Researcher: The starting design is a 67-residue minibinder against a bacterial mechanosensitive ion channel MscS C-terminal domain-containing protein.

Target: MFIPTSVTIGYDAPWRQVQSLLLLAAERTPGLRKEPKPVVLQASLEDFYVKYTLLVCLERQQSRPFVFHALHANIQDLFNEYGVQIMSPNYVLDPAAPKVVAKKDWFAAPAHPDPPSGSSQQP

Starting design: DMIDRLQLRMHQREYRVIRRKYRAFLREAAASGGGLSTPAARAMARKYQIALRHHQENIQYYQERLQ

Computed backbone of the complex, before any changes:
């Protein structure tokens, strides 16, 4: 049911921003189910990188190549828009100096502080 | 809650692994006599510190979710 896609990001990118960008990309992609909700998981990759895996459900399995093409385009566009480097060769050219995020930028768009009383949509 | 528990344990494990590597790096730097005197050594220390902070923040986040 869930189908994965992954990006590799340095530890210096704010993890809440990375998660929010992946979830927003899924939200913007036609052909993905709203329920079950998309999920983002982390795994370490080597000493200095995090593998973020976005898990999604398709409305129609036979549409996978087209839906994932659109999903990957949205991921690339959003990460470029917010200046978050992807280390995967499928998404972004590597910049010379990865961005380091100060505390004031922890909630860079589309990330938001946790809502009162409720948990975020994160797993 | 299963996913949250698995994520918490992953971050706890990686924090310990990276902390051990960081401490080993610092011992080697001290043994060579230079400590963190070079920009390269300081940059490596910052990379370890950033990785440790990442996992610590996620540990706190998932611990709060699991209360």
């Amino acid at each position: 049911m869930f189908i994965p896609t992954s990006v590799t990001i340095g530890y210096d990118a704010p993890w809440r921003q990375v998660q929010s960008l992946l979830l927003l990309a899924a939200e913007r992609t036609p052909g993905l189910r709203k329920e079950p909700k998309p999920v983002v998981l982390q795994a370490s990759l080597e000493d200095f990188y995090v593998k973020y895996t976005l898990l999604v459900c398709l409305e129609r399995q036979q549409s996978r190549p087209f839906v994932f093409h659109a999903l990957h385009a949205n991921i690339q566009d959003l990460f470029n828009e917010y200046g978050v480097q992807i280390m995967s060769p499928n998404y972004v050219l590597d910049p010379a100096a990865p961005k380091v995020v100060a505390k004031k930028d922890w909630f860079a768009a589309p990330a938001h502080p946790d809502p009162p009383s409720g948990s975020s949509q994160q797993p | 809650d299963m996913i949250d528990r698995l994520q918490l344990r992953m971050h706890q494990r990686e924090y310990r692994v990276i902390r051990r590597k960081y401490r080993a790096f610092l011992r080697e730097a001290a043994a060579s006599g230079g400590g963190l005197s070079t920009p390269a050594a300081r940059a490596m220390a910052r990379k370890y510190q950033i990785a440790l902070r990442h996992h610590q923040e996620n540990i706190q986040y998932y611990q709060e979710r699991l209360q």

How does it sit?

Modeller: Its first helix runs along the target's strand and loop from Leu41 to Asp47. Its second covers the target's aromatic Tyr11, Trp15 and Phe48, and both hydrogen-bond to target Gln42. All structures and binding changes here are computed, not measured.

Researcher: The first step changes binder Asn58 to Val. The asparagine rests on target Trp15 and hydrogen-bonds to target Gln42. True or false: the variant and the parent sequence bind about equally?

Modeller: False; predicted binding is far worse, and no reliable pose emerges. Valine has no polar group to offer Gln42, which probably contributes. Asn58 stays.

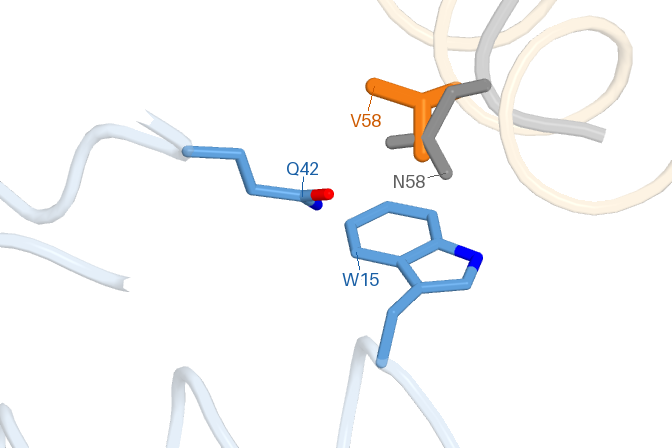
Binder Asn58 to Val beside target Trp15 and Gln42, with the old side chain gray, the new one orange and target residues blue. The close-ups each come from a single predicted structure, whose polar contacts are dashed; the text follows the consensus of the predictions, so the two can differ.

Researcher: Next come binder Gln7 to His, His55 to Ile and Tyr61 to Val. The originals respectively bond to the target's Gln42 backbone, bond to and lie against its Tyr11, and touch its Trp15. Good or bad for binding?

Modeller: Bad; predicted binding drops sharply, with no trustworthy placement. Disturbing three contacts together may be too much, but no single change can be blamed.

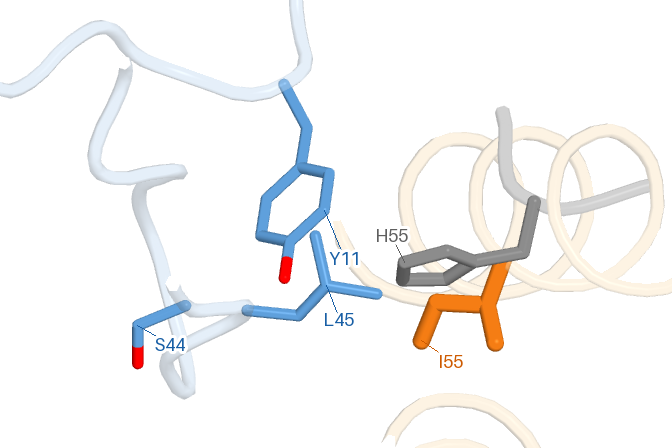
Binder His55 to Ile, with target Tyr11, Ser44 and Leu45.

Researcher: Binder Ala51 sits against target Tyr11. Is Ala51 to Leu going to bind worse?

Modeller: Yes, far worse in the prediction, and the pose becomes uncertain. Alanine likely lets the helix approach the ring closely, leaving too little room for leucine.

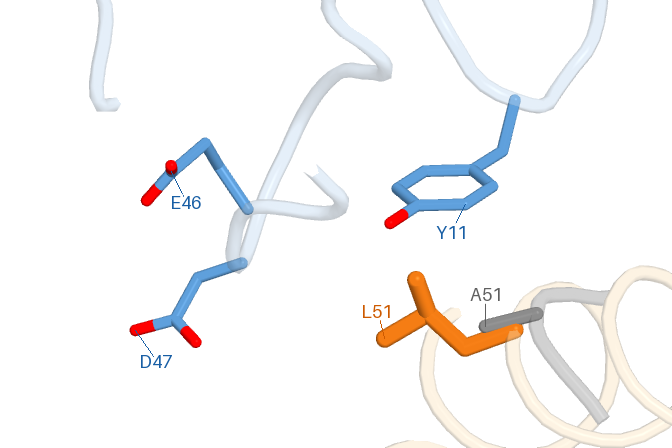
Binder Ala51 to Leu, with target Tyr11, Glu46 and Asp47.

Researcher: Binder Ile18 only grazes target Tyr11 and Asp47. Tighter or looser after Ile18 to Lys?

Modeller: Much tighter, as modelled. The lysine hydrogen-bonds to target Tyr11 and to the backbone of target Glu46 and Asp47. Its long chain and charged tip seem to suit these oxygens, to which isoleucine can donate nothing.

Nearby contacts shift too. Binder Met10 leaves target Gln42 and Ala43 for Leu45, binder His11 gains contact with that leucine and a bond to Gln42, and binder Gln7 leaves target Leu41. This becomes the parent sequence.

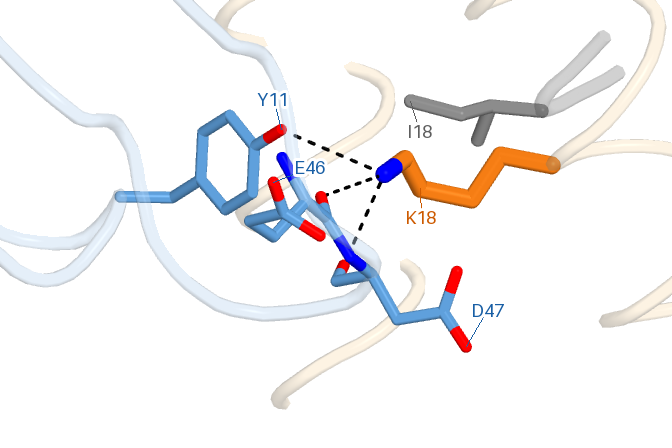
Binder Ile18 to Lys, with target Tyr11, Glu46 and Asp47.

Researcher: Binder Leu6 has no consistent contact with the target. Does Leu6 to Met bind more tightly than the parent sequence?

Modeller: No, about as tightly, by prediction. Methionine makes no lasting contact either, so the interface presumably hardly notices. Leu6 stays.

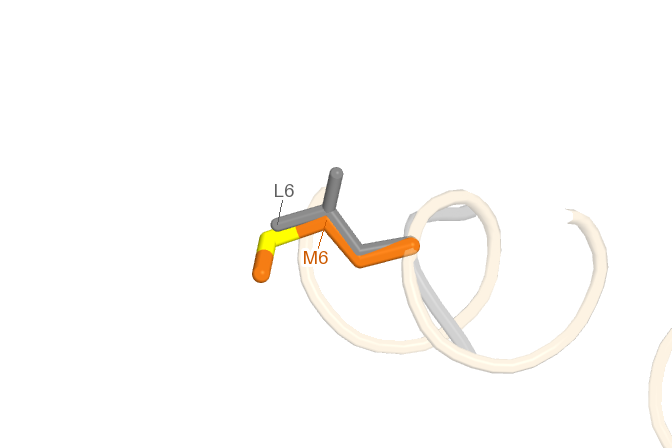
Binder Leu6 to Met, with no target residue near enough to draw.

Researcher: Now binder Gln7 to Arg, Ile50 to Leu and His55 to Phe. Gln7 bonds to the target's Gln42 backbone, Ile50 touches target Tyr11 and Asp12, and His55 now lies against target Tyr11 and Leu45. True or false: binding stays about equal?

Modeller: False; computed binding is far worse, without a dependable pose. Phenylalanine keeps a ring but lacks histidine's nitrogens, arginine adds length and charge, and leucine branches differently. Any of these could matter.

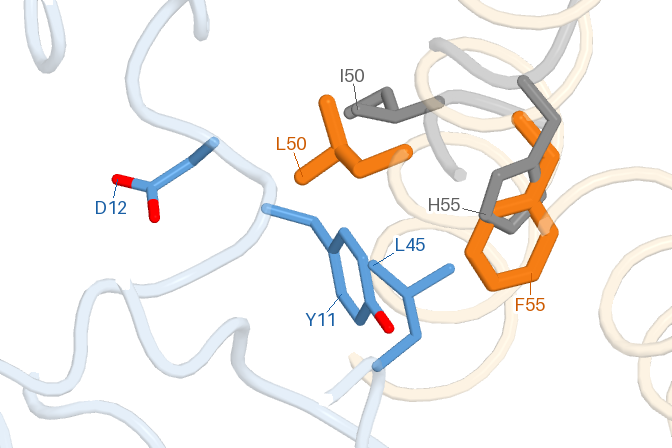
Binder His55 to Phe and Ile50 to Leu, with target Tyr11, Asp12 and Leu45.

Researcher: Binder Glu14 touches target Leu45 and sits near target Asp47, another negative charge. Is Glu14 to Leu a good or bad idea?

Modeller: Bad; expected affinity falls steeply, and the binder finds no clear placement. Removing the repulsion ought to help, so the contacts don't explain this. Perhaps leucine's branched bulk fits poorly beside the loop.

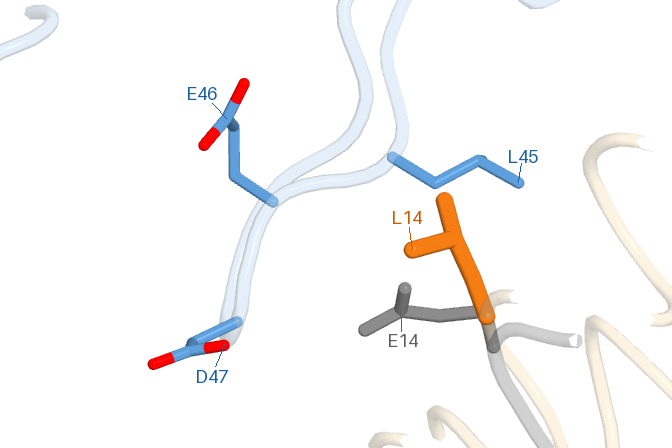
Binder Glu14 to Leu, with target Leu45, Glu46 and Asp47.

Researcher: Take binder Ile3 to Leu, Met10 to Phe and Glu14 to Gln. Ile3 brushes target Leu41, while the other two meet target Leu45. Will this bind worse?

Modeller: Yes, predicted binding is much worse. Leu3 has no stable contact, Phe10 and Gln14 still meet Leu45, and binder Lys18 loses its bond to the target's Asp47 backbone. The rigid phenyl ring might nudge the helix, though the three effects can't be separated.

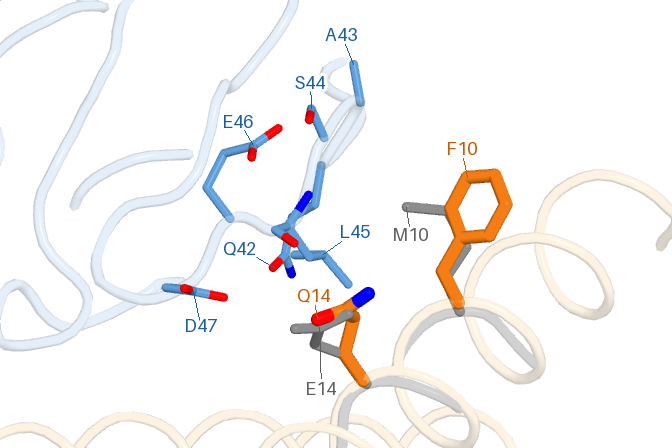
Binder Met10 to Phe and Glu14 to Gln, with the target stretch from Gln42 to Asp47.

Researcher: What about binder Gln7 to Met alone, replacing the residue bonded to the target's Gln42 backbone? Tighter or looser?

Modeller: Far looser, the model predicts. Methionine only skims Gln42. Binder Met10 gains contact with that residue, while binder Lys18 loses its bond to the target's Asp47 backbone. Methionine is about glutamine's size, so the missing amide is the likely cause.

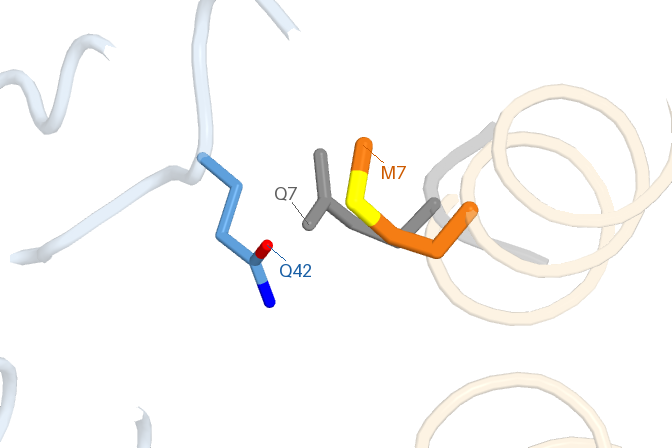
Binder Gln7 to Met, with target Gln42.

Researcher: The next step combines binder Lys21 to Phe, Tyr48 to Phe and His55 to Gln. Lys21 forms a salt bridge with target Asp47, Tyr48 touches target Phe48, and His55 meets target Tyr11 and Leu45. Does it bind more tightly than the parent sequence?

Modeller: No, much less tightly in the model, with the pose unresolved. Phenylalanine cannot form the salt bridge, a plausible cost, but the lost hydroxyl and histidine ring may also count.

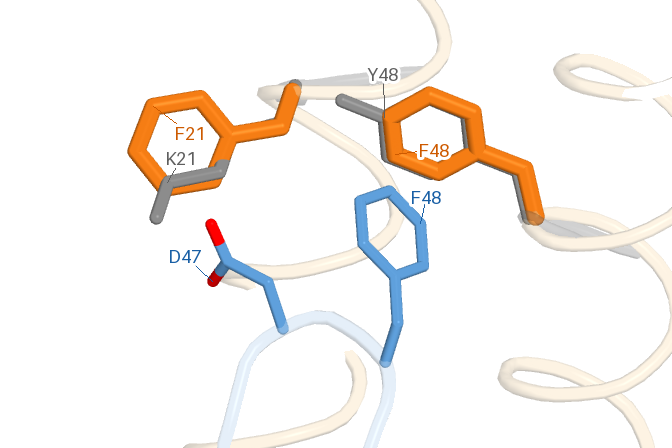
Binder Lys21 to Phe and Tyr48 to Phe, with target Asp47 and Phe48, the variant overlaid on the parent's pose.

Researcher: Consider binder Glu14 to Leu, Ile50 to Leu and Tyr61 to Phe. On the target, the first touches Leu45, the second Tyr11 and Asp12, and the third Trp15. True or false: this binds about as well as the parent sequence?

Modeller: False; it is predicted to bind far worse, and no convincing pose appears. Glu14 to Leu does that alone, so this says little about its companions.

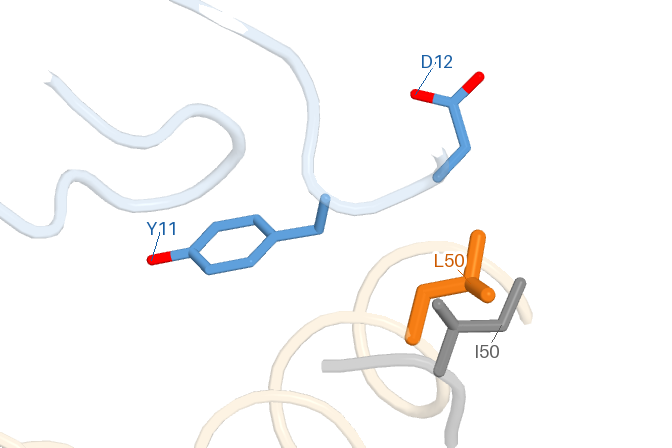
Binder Ile50 to Leu, with target Tyr11 and Asp12.

Researcher: Then binder Met10 to Lys, Tyr48 to Ala and Ile50 to Arg. Their target partners are Leu45, Phe48, and the Tyr11 and Asp12 pair, respectively. Good or bad for binding?

Modeller: Bad; computed affinity drops a long way, leaving no reliable contacts to read. Putting charges against largely nonpolar partners while removing an aromatic ring probably spoils the packing, though each change's share is unknown.

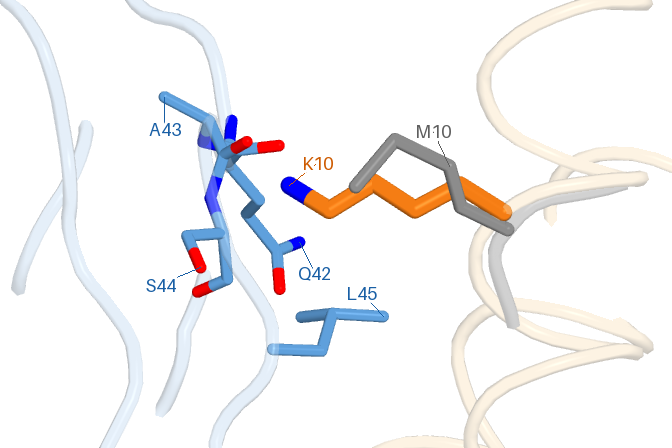
Binder Met10 to Lys, with target Gln42, Ala43, Ser44 and Leu45, the variant overlaid on the parent's pose.

Researcher: Now binder Ala51 to Leu, Asn58 to Lys and Tyr61 to Asn. Ala51 meets target Tyr11, the others lie on target Trp15, and Asn58 also bonds to target Gln42. Is binding going to be worse?

Modeller: Yes, far worse by prediction, with no settled pose. Ala51 to Leu could account for that alone, and replacing two partners of the tryptophan may add to it.

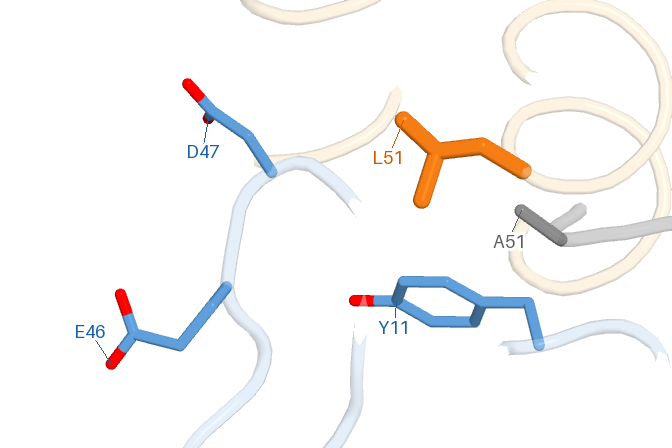
Binder Ala51 to Leu, with target Tyr11, Glu46 and Asp47.

Researcher: Next are binder Met2 to Trp, Glu14 to Ala and Ile50 to Phe. Met2 has no regular contact, Glu14 touches target Leu45 near Asp47, and Ile50 meets target Tyr11 and Asp12. Tighter or looser?

Modeller: Tighter, as predicted, and this becomes the parent sequence. Trp2 stays off the interface, while Ala14 and Phe50 keep the same packing partners. Alanine may remove the repulsion without leucine's bulk, and phenylalanine may cover Tyr11 better, but neither is tested alone. Binder Lys18 loses its bond to the target's Asp47 backbone here too, so that loss by itself seems not to explain the earlier drops.

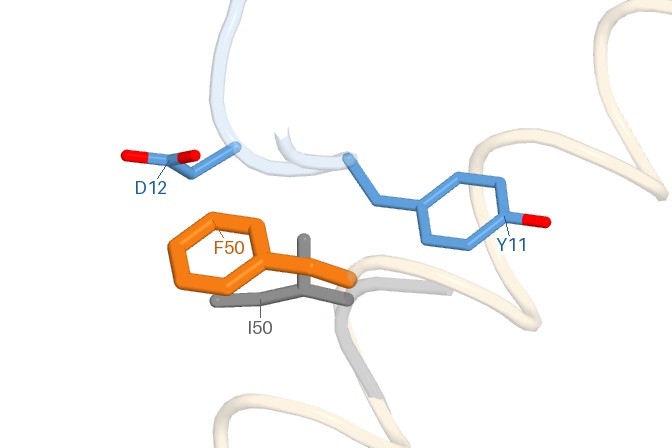
Binder Ile50 to Phe, with target Tyr11 and Asp12.

Researcher: Binder His55 lies against target Tyr11 and Leu45. Does His55 to Ala bind more tightly than the new parent sequence?

Modeller: No, modelled binding is much weaker. Alanine holds neither contact, and binder Tyr61 loses touch with target Arg16. Binder Met10 and His54 pick up target Gln42 and Val50, respectively, but that apparently cannot offset the gap left by the ring.

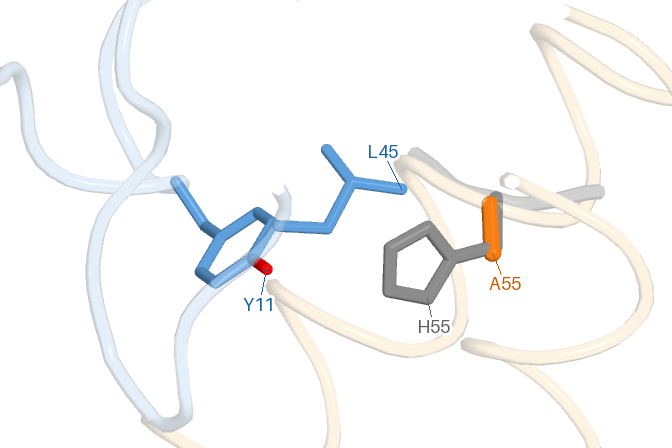
Binder His55 to Ala, with target Tyr11 and Leu45.

Researcher: Binder Asn58 still rests on target Trp15 and bonds to target Gln42. True or false: Asn58 to Ile leaves binding about equal?

Modeller: False; predicted binding is far worse. Isoleucine keeps the Trp15 contact but loses the hydrogen bond. Together with the valine result, this suggests that nonpolar packing cannot replace the amide here.

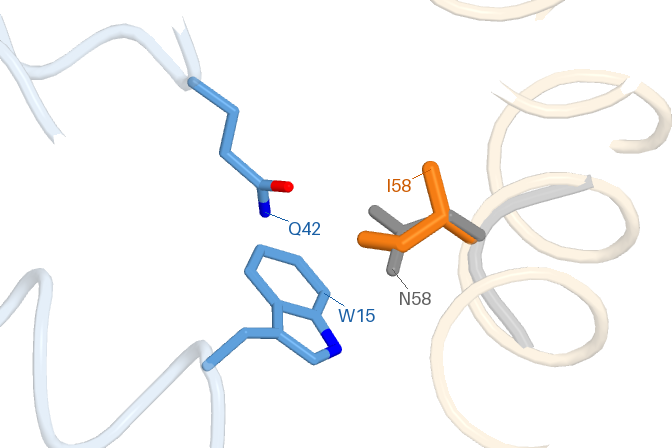
Binder Asn58 to Ile, with target Trp15 and Gln42, the old binder overlaid on the new pose.

Researcher: Which design is best overall?

Modeller: The one carrying binder Ile18 to Lys, Met2 to Trp, Glu14 to Ala and Ile50 to Phe. It is predicted to bind far better than the start, with a confidently modelled interface.

Final design: DWIDRLQLRMHQRAYRVKRRKYRAFLREAAASGGGLSTPAARAMARKYQFALRHHQENIQYYQERLQ

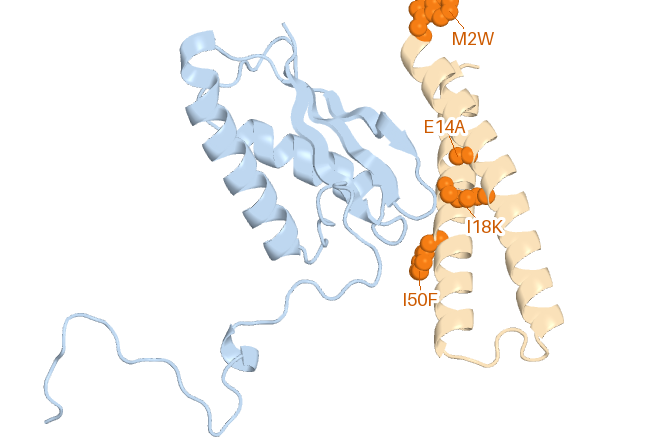
The whole final complex, target pale blue and binder pale orange, with side chains that differ from the start as orange spheres.

Researcher: So what does this target want from a binder?

Modeller: The predictions favor well-placed polar groups around closely fitted aromatic packing. At the target's acidic loop, they favor lysines: binder Lys18, the clearest gain, bonds to target Tyr11 and the Glu46 backbone, while binder Lys21 pairs with target Asp47. At target Gln42, they favor the amides of binder Gln7 and Asn58, alongside bonds from binder His11 and His54.

Around target Tyr11, they favor a small binder Ala51 and the larger His55. Binder Phe50 and Ala14 are favored only as part of a combined change. Binder Met10 covers target Leu45, binder Tyr61 covers target Trp15 and Arg16, and binder Met44, Lys47 and Tyr48 meet target Phe48, though none of these is tested alone.

On the binder, the predictions argue against nonpolar replacements for the amides at 7 and 58, leucine at 14 or 51, and trimming away the ring at 55.